# Fitting a nanobody to a helical face of FliJ

How can a binder's loops cover a helical surface where aromatic and aliphatic side chains lie among charged and polar ones? This site on the flagellar protein FliJ offers tyrosine, phenylalanine and leucine to bury, but its arginine, lysine and aspartate need water or polar partners.

Target sequence: MAKFRFEFLLEMAQEARERAVAAMSEAQAAEQGARDRLAQIRHYADEYRQRLTRSAQAGITVVQFRDYQLFLGKLDDATKQQAAEVARLAGETEAALARFAECEKKLKAYEALKTRHASQQSKLELAREQKLLDEFNSRRR

Starting nanobody: DVQLQESGGGLVQAGGSLRLSCAASGSISSFNITGWWRQAPGKEREFVARIFRFLGTELADSVKGRFTISIDSAENTLALQMNRLKPEDTAVYYCFAFRDRSYWGQGTQVTVSS

Folding the sequences together gives this model.
Amino acid sequence: MAKFRFEFLLEMAQEARERAVAAMSEAQAAEQGARDRLAQIRHYADEYRQRLTRSAQAGITVVQFRDYQLFLGKLDDATKQQAAEVARLAGETEAALARFAECEKKLKAYEALKTRHASQQSKLELAREQKLLDEFNSRRR
Amino acid sequence: DVQLQESGGGLVQAGGSLRLSCAASGSISSFNITGWWRQAPGKEREFVARIFRFLGTELADSVKGRFTISIDSAENTLALQMNRLKPEDTAVYYCFAFRDRSYWGQGTQVTVSS
């Protein structure tokens, strides 16, 4: 039996693609979680800024204003830190997507070679069957 | 409308430990800033430790490494764990909470003997 000489490399490419899919899924989930946390921080900060505005319109003390600004400042710092984390994780997602695309390209190349090999084997088998059939028919006579 | 009540103060030897608790009539975890301040005789009230909701803690330099602040959501209390106490830590300790206005407890005395 003629064995497809790249079968081992095809199997390796399939395994690499599967690992790349898993890594991509993990990176996407981590990025989404970080984006959800950033959205939560921003939403809370927006609500608290609105509360400060309403309190200021009703009249607030200097101490109250200072404590509002203290907490809003901490929220701004947390927003910047979380935005940086989202950016880092987005970079990891881009890297995982690029790795997956490379693995997919290699897998498709080996699949094409396997298809060509299978077509050549089919042509050889059909030619052999025709030769045997022709030999059989010439004997009847 | 929120009432804060401190407990856990007392007399302790230098090097000892105390744990202060602050009970709130409302949800302690809903405040944006919670913390502890202290006032020694003849001195101004000074910052000790605070928690910023969702964002972490801050401690005064004089207590870093010795004090720990936390919220116990199940007990609805703010806690201050004070280790390796010094005579300089002697003061009335006040619980503090802020959302859109300030709330203060009545204070609890901590006395550290040499």

All structures and binding outcomes here are predictions, with no experimental measurements behind them. Numbering is sequential along each chain and follows no antibody scheme. Mutations are always in the binder, and each variant is compared with the template, the best design so far.

## Variant 1

Problem: What does L to V at position 55, in CDR2, do?

Solution: It is expected to enhance affinity, and V55 enters the template. L55 touches target F71, K74 and L75, whereas valine keeps the latter two and trades F71 for A78. The shorter, branched side chain may fit this stretch of helix better.

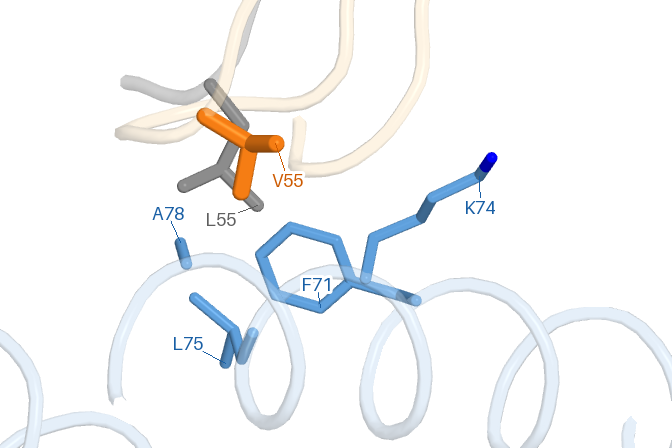
L to V at position 55 beside target F71, K74, L75 and A78, with the old side chain gray, the new one orange and target residues blue. The close-ups each come from a single predicted structure, whose polar contacts are dashed; the discussion ignores those that don't recur across predictions.

## Variant 2

Problem: How does CDR2 respond to F to Q at position 52 with V to P at position 55?

Solution: The pair is predicted to be very harmful. In the template, F52 lies against target L70, F71 and K74, and V55 against K74, L75 and A78. The variant has no reliable binding pose. Losing the ring or constraining the backbone with proline could each be responsible.

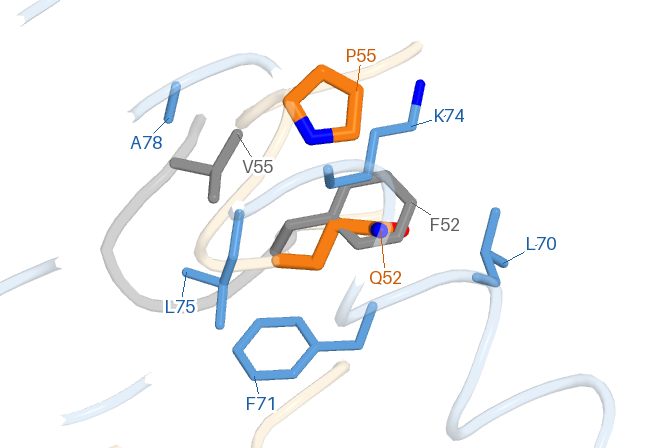
F to Q at position 52 and V to P at position 55, overlaid on the template's pose, with target L70, F71, K74, L75 and A78.

## Variant 3

Problem: What follows from I to F at position 33, in CDR1?

Solution: The mutation is predicted to be harmless but no real help, so I33 stays. Isoleucine touches target F71, and phenylalanine also reaches D67 and L70. Wider contact alone does not guarantee a gain.

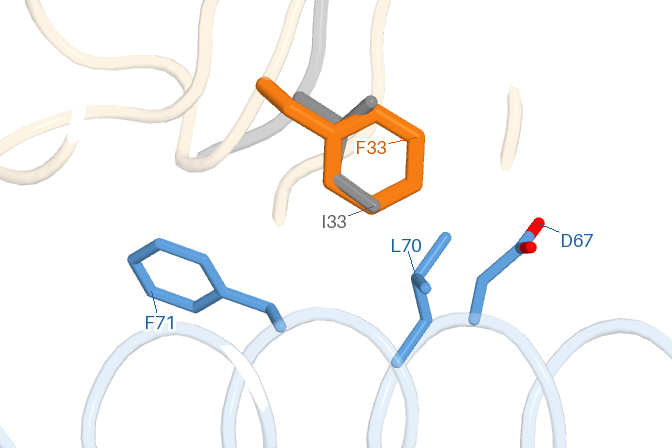
I to F at position 33, with target D67, L70 and F71.

## Variant 4

Problem: What if I to V at position 33 accompanies F to G at position 52?

Solution: Affinity is expected to fall sharply, and the binder cannot be placed with confidence. Both original side chains meet target F71, with F52 also covering L70 and K74. Trimming both plausibly removes too much nonpolar surface, though their effects cannot be separated.

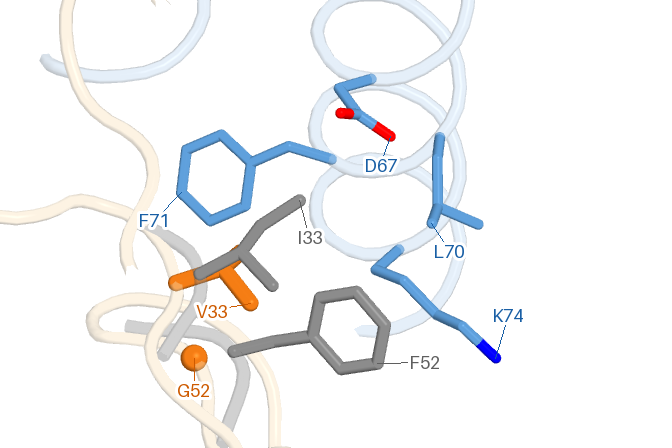
I to V at position 33 and F to G at position 52, overlaid on the template's pose, with target D67, L70, F71 and K74.

## Variant 5

Problem: How does R to Q at position 53, in CDR2, fare?

Solution: It is expected to reduce affinity greatly. R53 hydrogen-bonds to target Y44 and rests on F71, while the glutamine variant yields no trustworthy complex. Glutamine can also hydrogen-bond, so arginine's reach or charge may be what suits these rings.

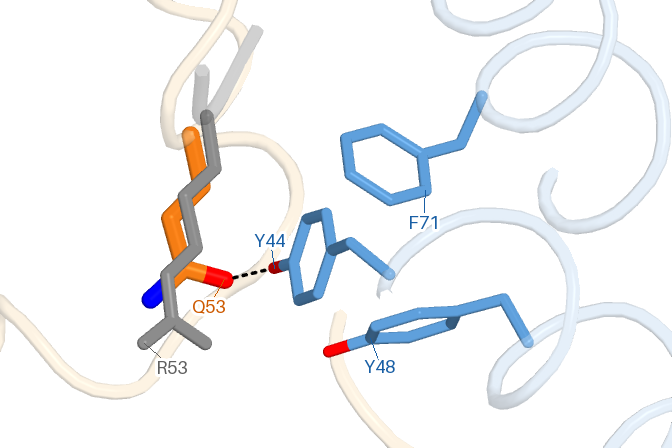
R to Q at position 53, with target Y44, Y48 and F71.

## Variant 6

Problem: What comes of N to G at position 32, in CDR1, with R to L at position 53?

Solution: Together they are predicted to be harmful. N32 hydrogen-bonds to target Y44 and Y48 and packs against both and F71; glycine offers only a backbone hydrogen bond to Y48. L53 touches target Y44 without arginine's hydrogen bond. Binder D100 also loses its salt bridge to target R51, so several losses could contribute.

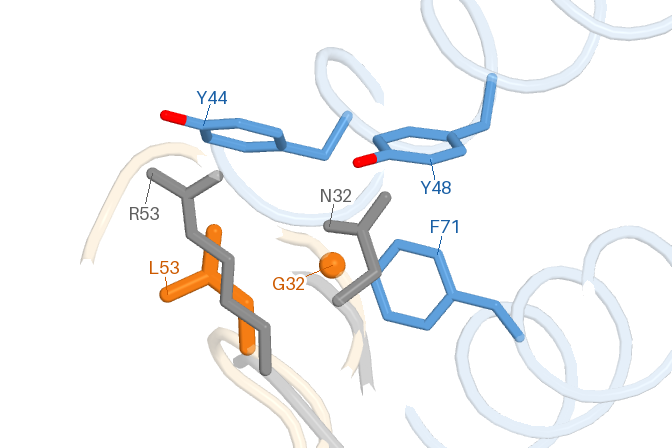
N to G at position 32 and R to L at position 53, with target Y44, Y48 and F71.

## Variant 7

Problem: What is the effect of F to L at position 54, in CDR2, with R to E at position 101, in CDR3?

Solution: The pair is predicted to be helpful, and both mutations join the template. L54 preserves phenylalanine's backbone hydrogen bond to target R37 and its contact with Y44, which binder R53 now packs against too. E101 settles against target Q64, which arginine only grazes. Either mutation could supply the gain.

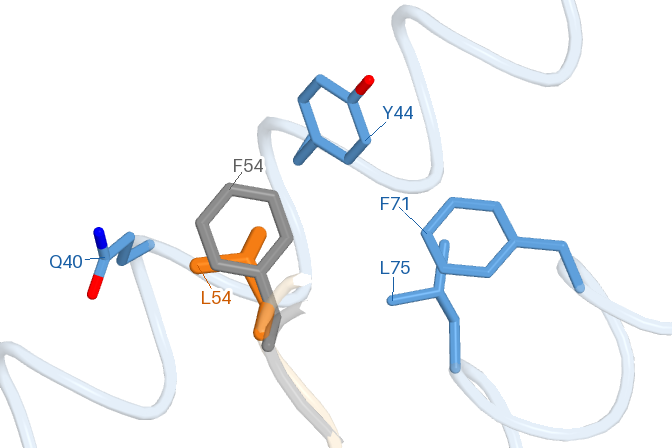
F to L at position 54, with target Q40, Y44, F71 and L75.

## Variant 8

Problem: How does CDR1 respond to N to G at position 32 with I to F at position 33?

Solution: This combination is expected to enhance affinity and becomes the template. G32 exchanges asparagine's packing and its hydrogen bond to target Y44 for a backbone bond to Y48. F33 adds target L70 to isoleucine's contacts with D67 and F71. Since F33 alone is neutral on an earlier template, a small neighbour may help the ring settle.

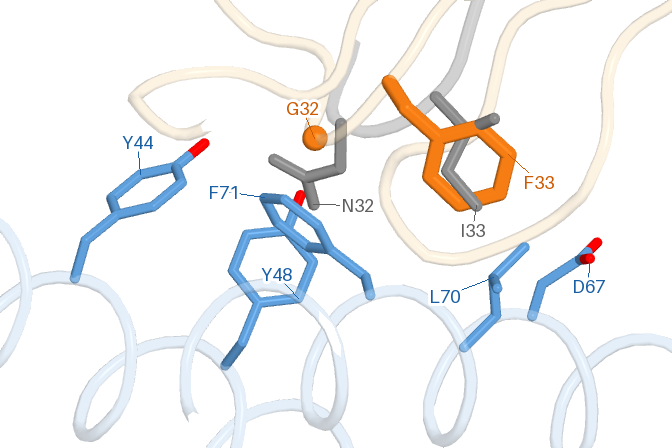
N to G at position 32 and I to F at position 33, with target Y44, Y48, D67, L70 and F71.

## Variant 9

Problem: What does G to A at position 32 do?

Solution: Predicted affinity is about unchanged, and the template keeps G32. Alanine replaces the backbone hydrogen bond to target Y48 with packing against Y48 and F71, apparently an even trade.

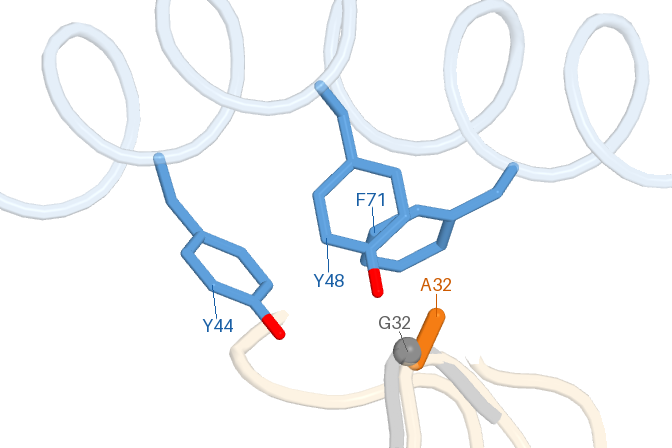
G to A at position 32, with target Y44, Y48 and F71.

## Variant 10

Problem: What follows from R to L at position 53 with V to L at position 55?

Solution: The pair is expected to reduce affinity. Position 53 still touches target Y44, and L55 adds target A78 to K74 and L75, but binder R99 loses its backbone hydrogen bond to target Y48. Variants 1 and 5 suggest that either mutation could carry a cost.

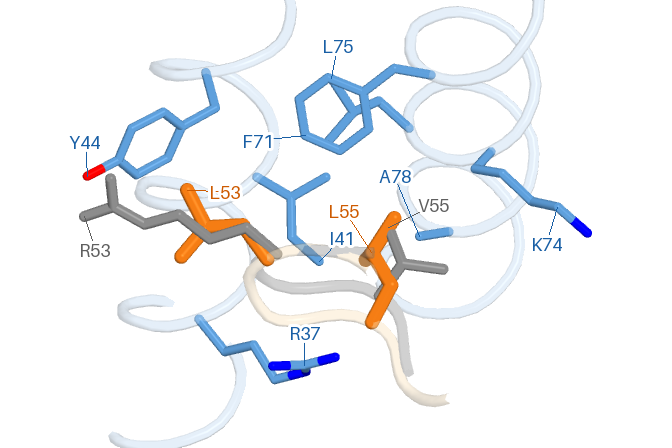
R to L at position 53 and V to L at position 55, with target R37, I41, Y44, F71, K74, L75 and A78.

## Variant 11

Problem: How does F to G at position 33 fare?

Solution: A large loss of affinity is predicted. The ring covers target D67, L70 and F71, whereas glycine makes no lasting contact. Backbone hydrogen bonds from binder G32 to target Y48 and binder D100 to target Q64 also vanish, suggesting that bulk here steadies the surrounding interface.

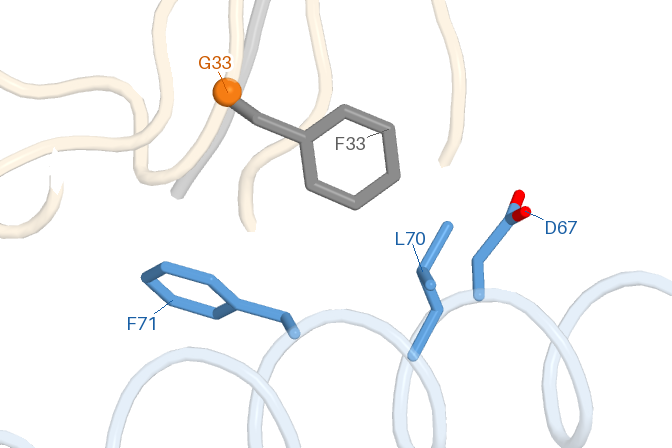
F to G at position 33, with target D67, L70 and F71.

## Variant 12

Problem: What if G to N at position 32 accompanies V to L at position 55?

Solution: Restoring these starting residues is predicted to be very harmful. The template's G32 bonds to target Y48 and its V55 meets target K74 and L75, but the variant has no dependable pose to compare. The larger residues may fit poorly now that their neighbours have changed.

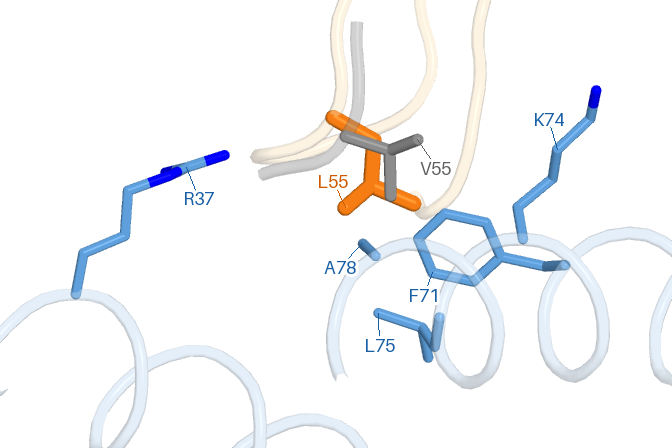
V to L at position 55, with target R37, F71, K74, L75 and A78.

## Variant 13

Problem: What comes of F to Y at position 33 with F to W at position 96, in CDR3?

Solution: These mutations are expected to reduce affinity. Y33 keeps the ring's contacts with target D67, L70 and F71 and adds hydrogen bonds to D67's backbone and side chain. Position 96 only brushes target D67 before and after. The contacts do not explain the loss.

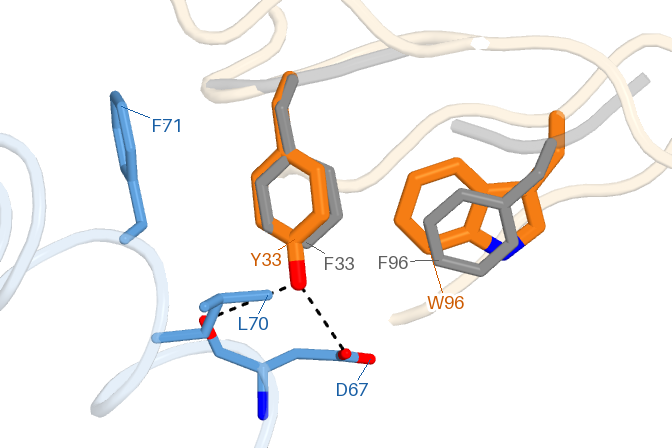
F to Y at position 33 and F to W at position 96, with target D67, L70 and F71.

## Variant 14

Problem: What is the effect of G to T at position 32 with R to M at position 53?

Solution: Expected affinity drops steeply, and no convincing pose emerges. Branched threonine may disturb the backbone that bonds to target Y48, while methionine removes arginine's charge beside target Y44. Neither effect is isolated.

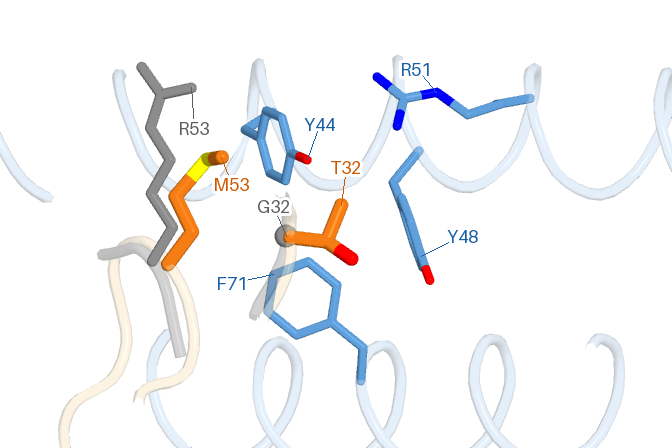
G to T at position 32 and R to M at position 53, with target Y44, Y48, R51 and F71.

## Variant 15

Problem: How does CDR3 respond to F to V at position 96 with F to R at position 98?

Solution: The pair is predicted to be very harmful, leaving the binder's placement uncertain. F98 lies against target Y48, D67 and Y68, a largely aromatic patch that may suit a ring better than arginine. F96 hardly reaches target D67 but could support the loop.

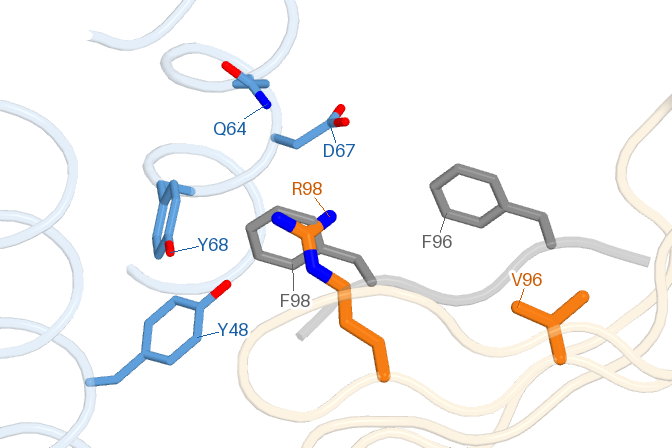
F to V at position 96 and F to R at position 98, with target Y48, Q64, D67 and Y68.

## Variant 16

Problem: What follows from L to F at position 54 with V to L at position 55?

Solution: This is expected to reduce affinity greatly. F54 retains the backbone bond to target R37 and contact with Y44, but loses leucine's packing against Q40 and I41. Position 55 still meets target K74 and L75. Two larger neighbours may seat less well, consistent with variants 1 and 7.

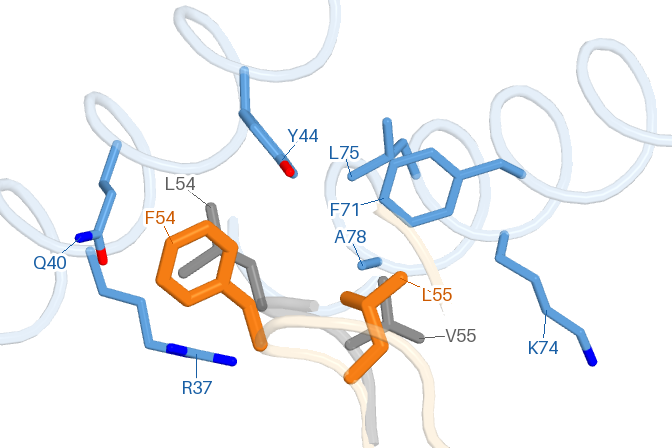
L to F at position 54 and V to L at position 55, with target R37, Q40, Y44, F71, K74, L75 and A78.

## Variant 17

Problem: What if F to K at position 33 accompanies R to S at position 99, in CDR3?

Solution: The combination is predicted to be very harmful, with no reliable complex. R99 makes a backbone bond to target Y48 but sits near the like charge of target R51. Any relief from serine is apparently outweighed, perhaps by putting charged lysine where a ring covers target L70 and F71.

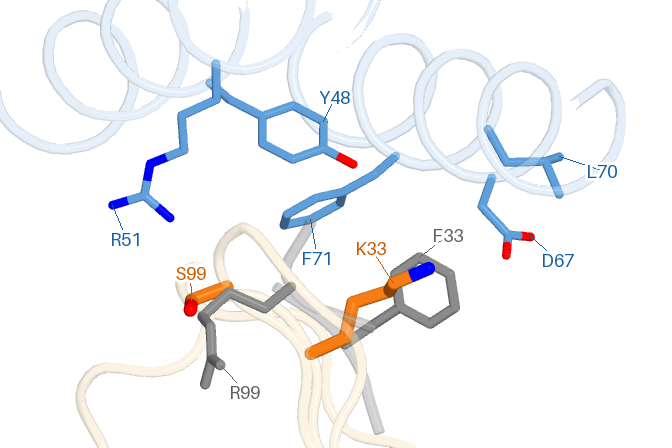
F to K at position 33 and R to S at position 99, with target Y48, R51, D67, L70 and F71.

## Variant 18

Problem: How does R to L at position 53 fare with F to V at position 98?

Solution: Affinity is expected to be much reduced, and the pose is unresolved. Leucine removes the charge beside target Y44, and valine is probably too short to span target Y48, D67 and Y68 as F98 does. Both may contribute.

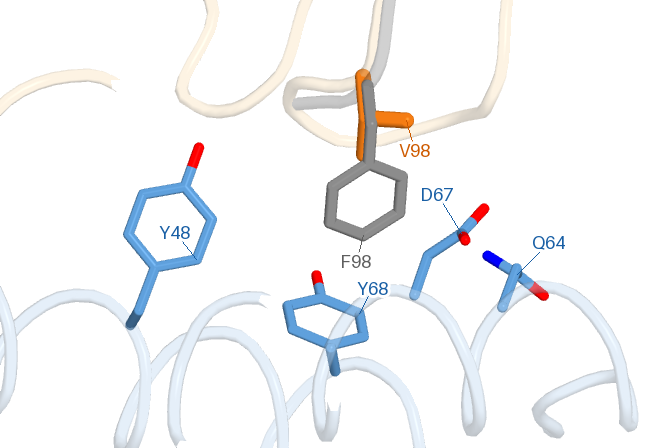
F to V at position 98, overlaid on the template's pose, with target Y48, Q64, D67 and Y68.

## The resulting design

Variant 8 is the best overall, carrying G32, F33, L54, V55 and E101. It is predicted to bind far better than the starting nanobody, with moderate confidence in the modelled interface.

Final sequence: DVQLQESGGGLVQAGGSLRLSCAASGSISSFGFTGWWRQAPGKEREFVARIFRLVGTELADSVKGRFTISIDSAENTLALQMNRLKPEDTAVYYCFAFRDESYWGQGTQVTVSS

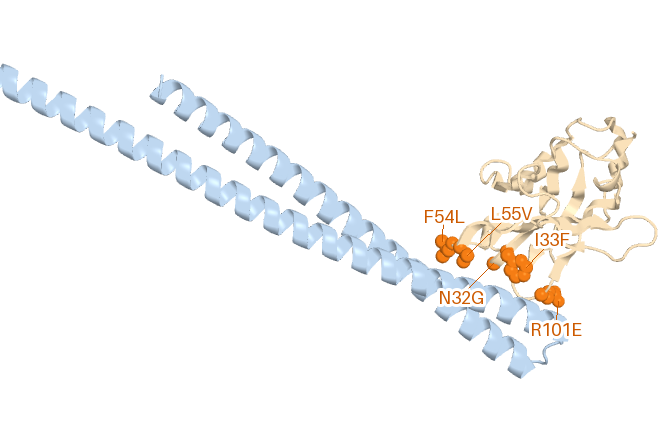
The final complex, with the target pale blue, the binder pale orange and side chains that differ from the start as orange spheres.

## What this target wants

The predictions favor hydrophobic cover around target L70 and F71, supplied by binder F33 and F52, with binder F98 against target Y48 and Y68. Isoleucine also serves at position 33 in an earlier template, and position 32 does best with glycine or alanine.

In CDR2, they favor arginine at 53 beside target Y44, leucine at 54 against target Q40, I41 and Y44, and compact valine at 55 against target K74 and L75. Polar contacts complete the model, although none is tested alone: binder E58 forms a salt bridge with target K74, binder D100 and E101 meet target Q64, and binder S102 hydrogen-bonds to target D67.

The predictions argue against replacing R53, stripping the side chain from position 33 or returning to leucine at 55. Removing the rings at 52 and 98 also looks costly, though that evidence comes only from paired mutations. Extra contacts or hydrogen bonds do not by themselves ensure better predicted affinity.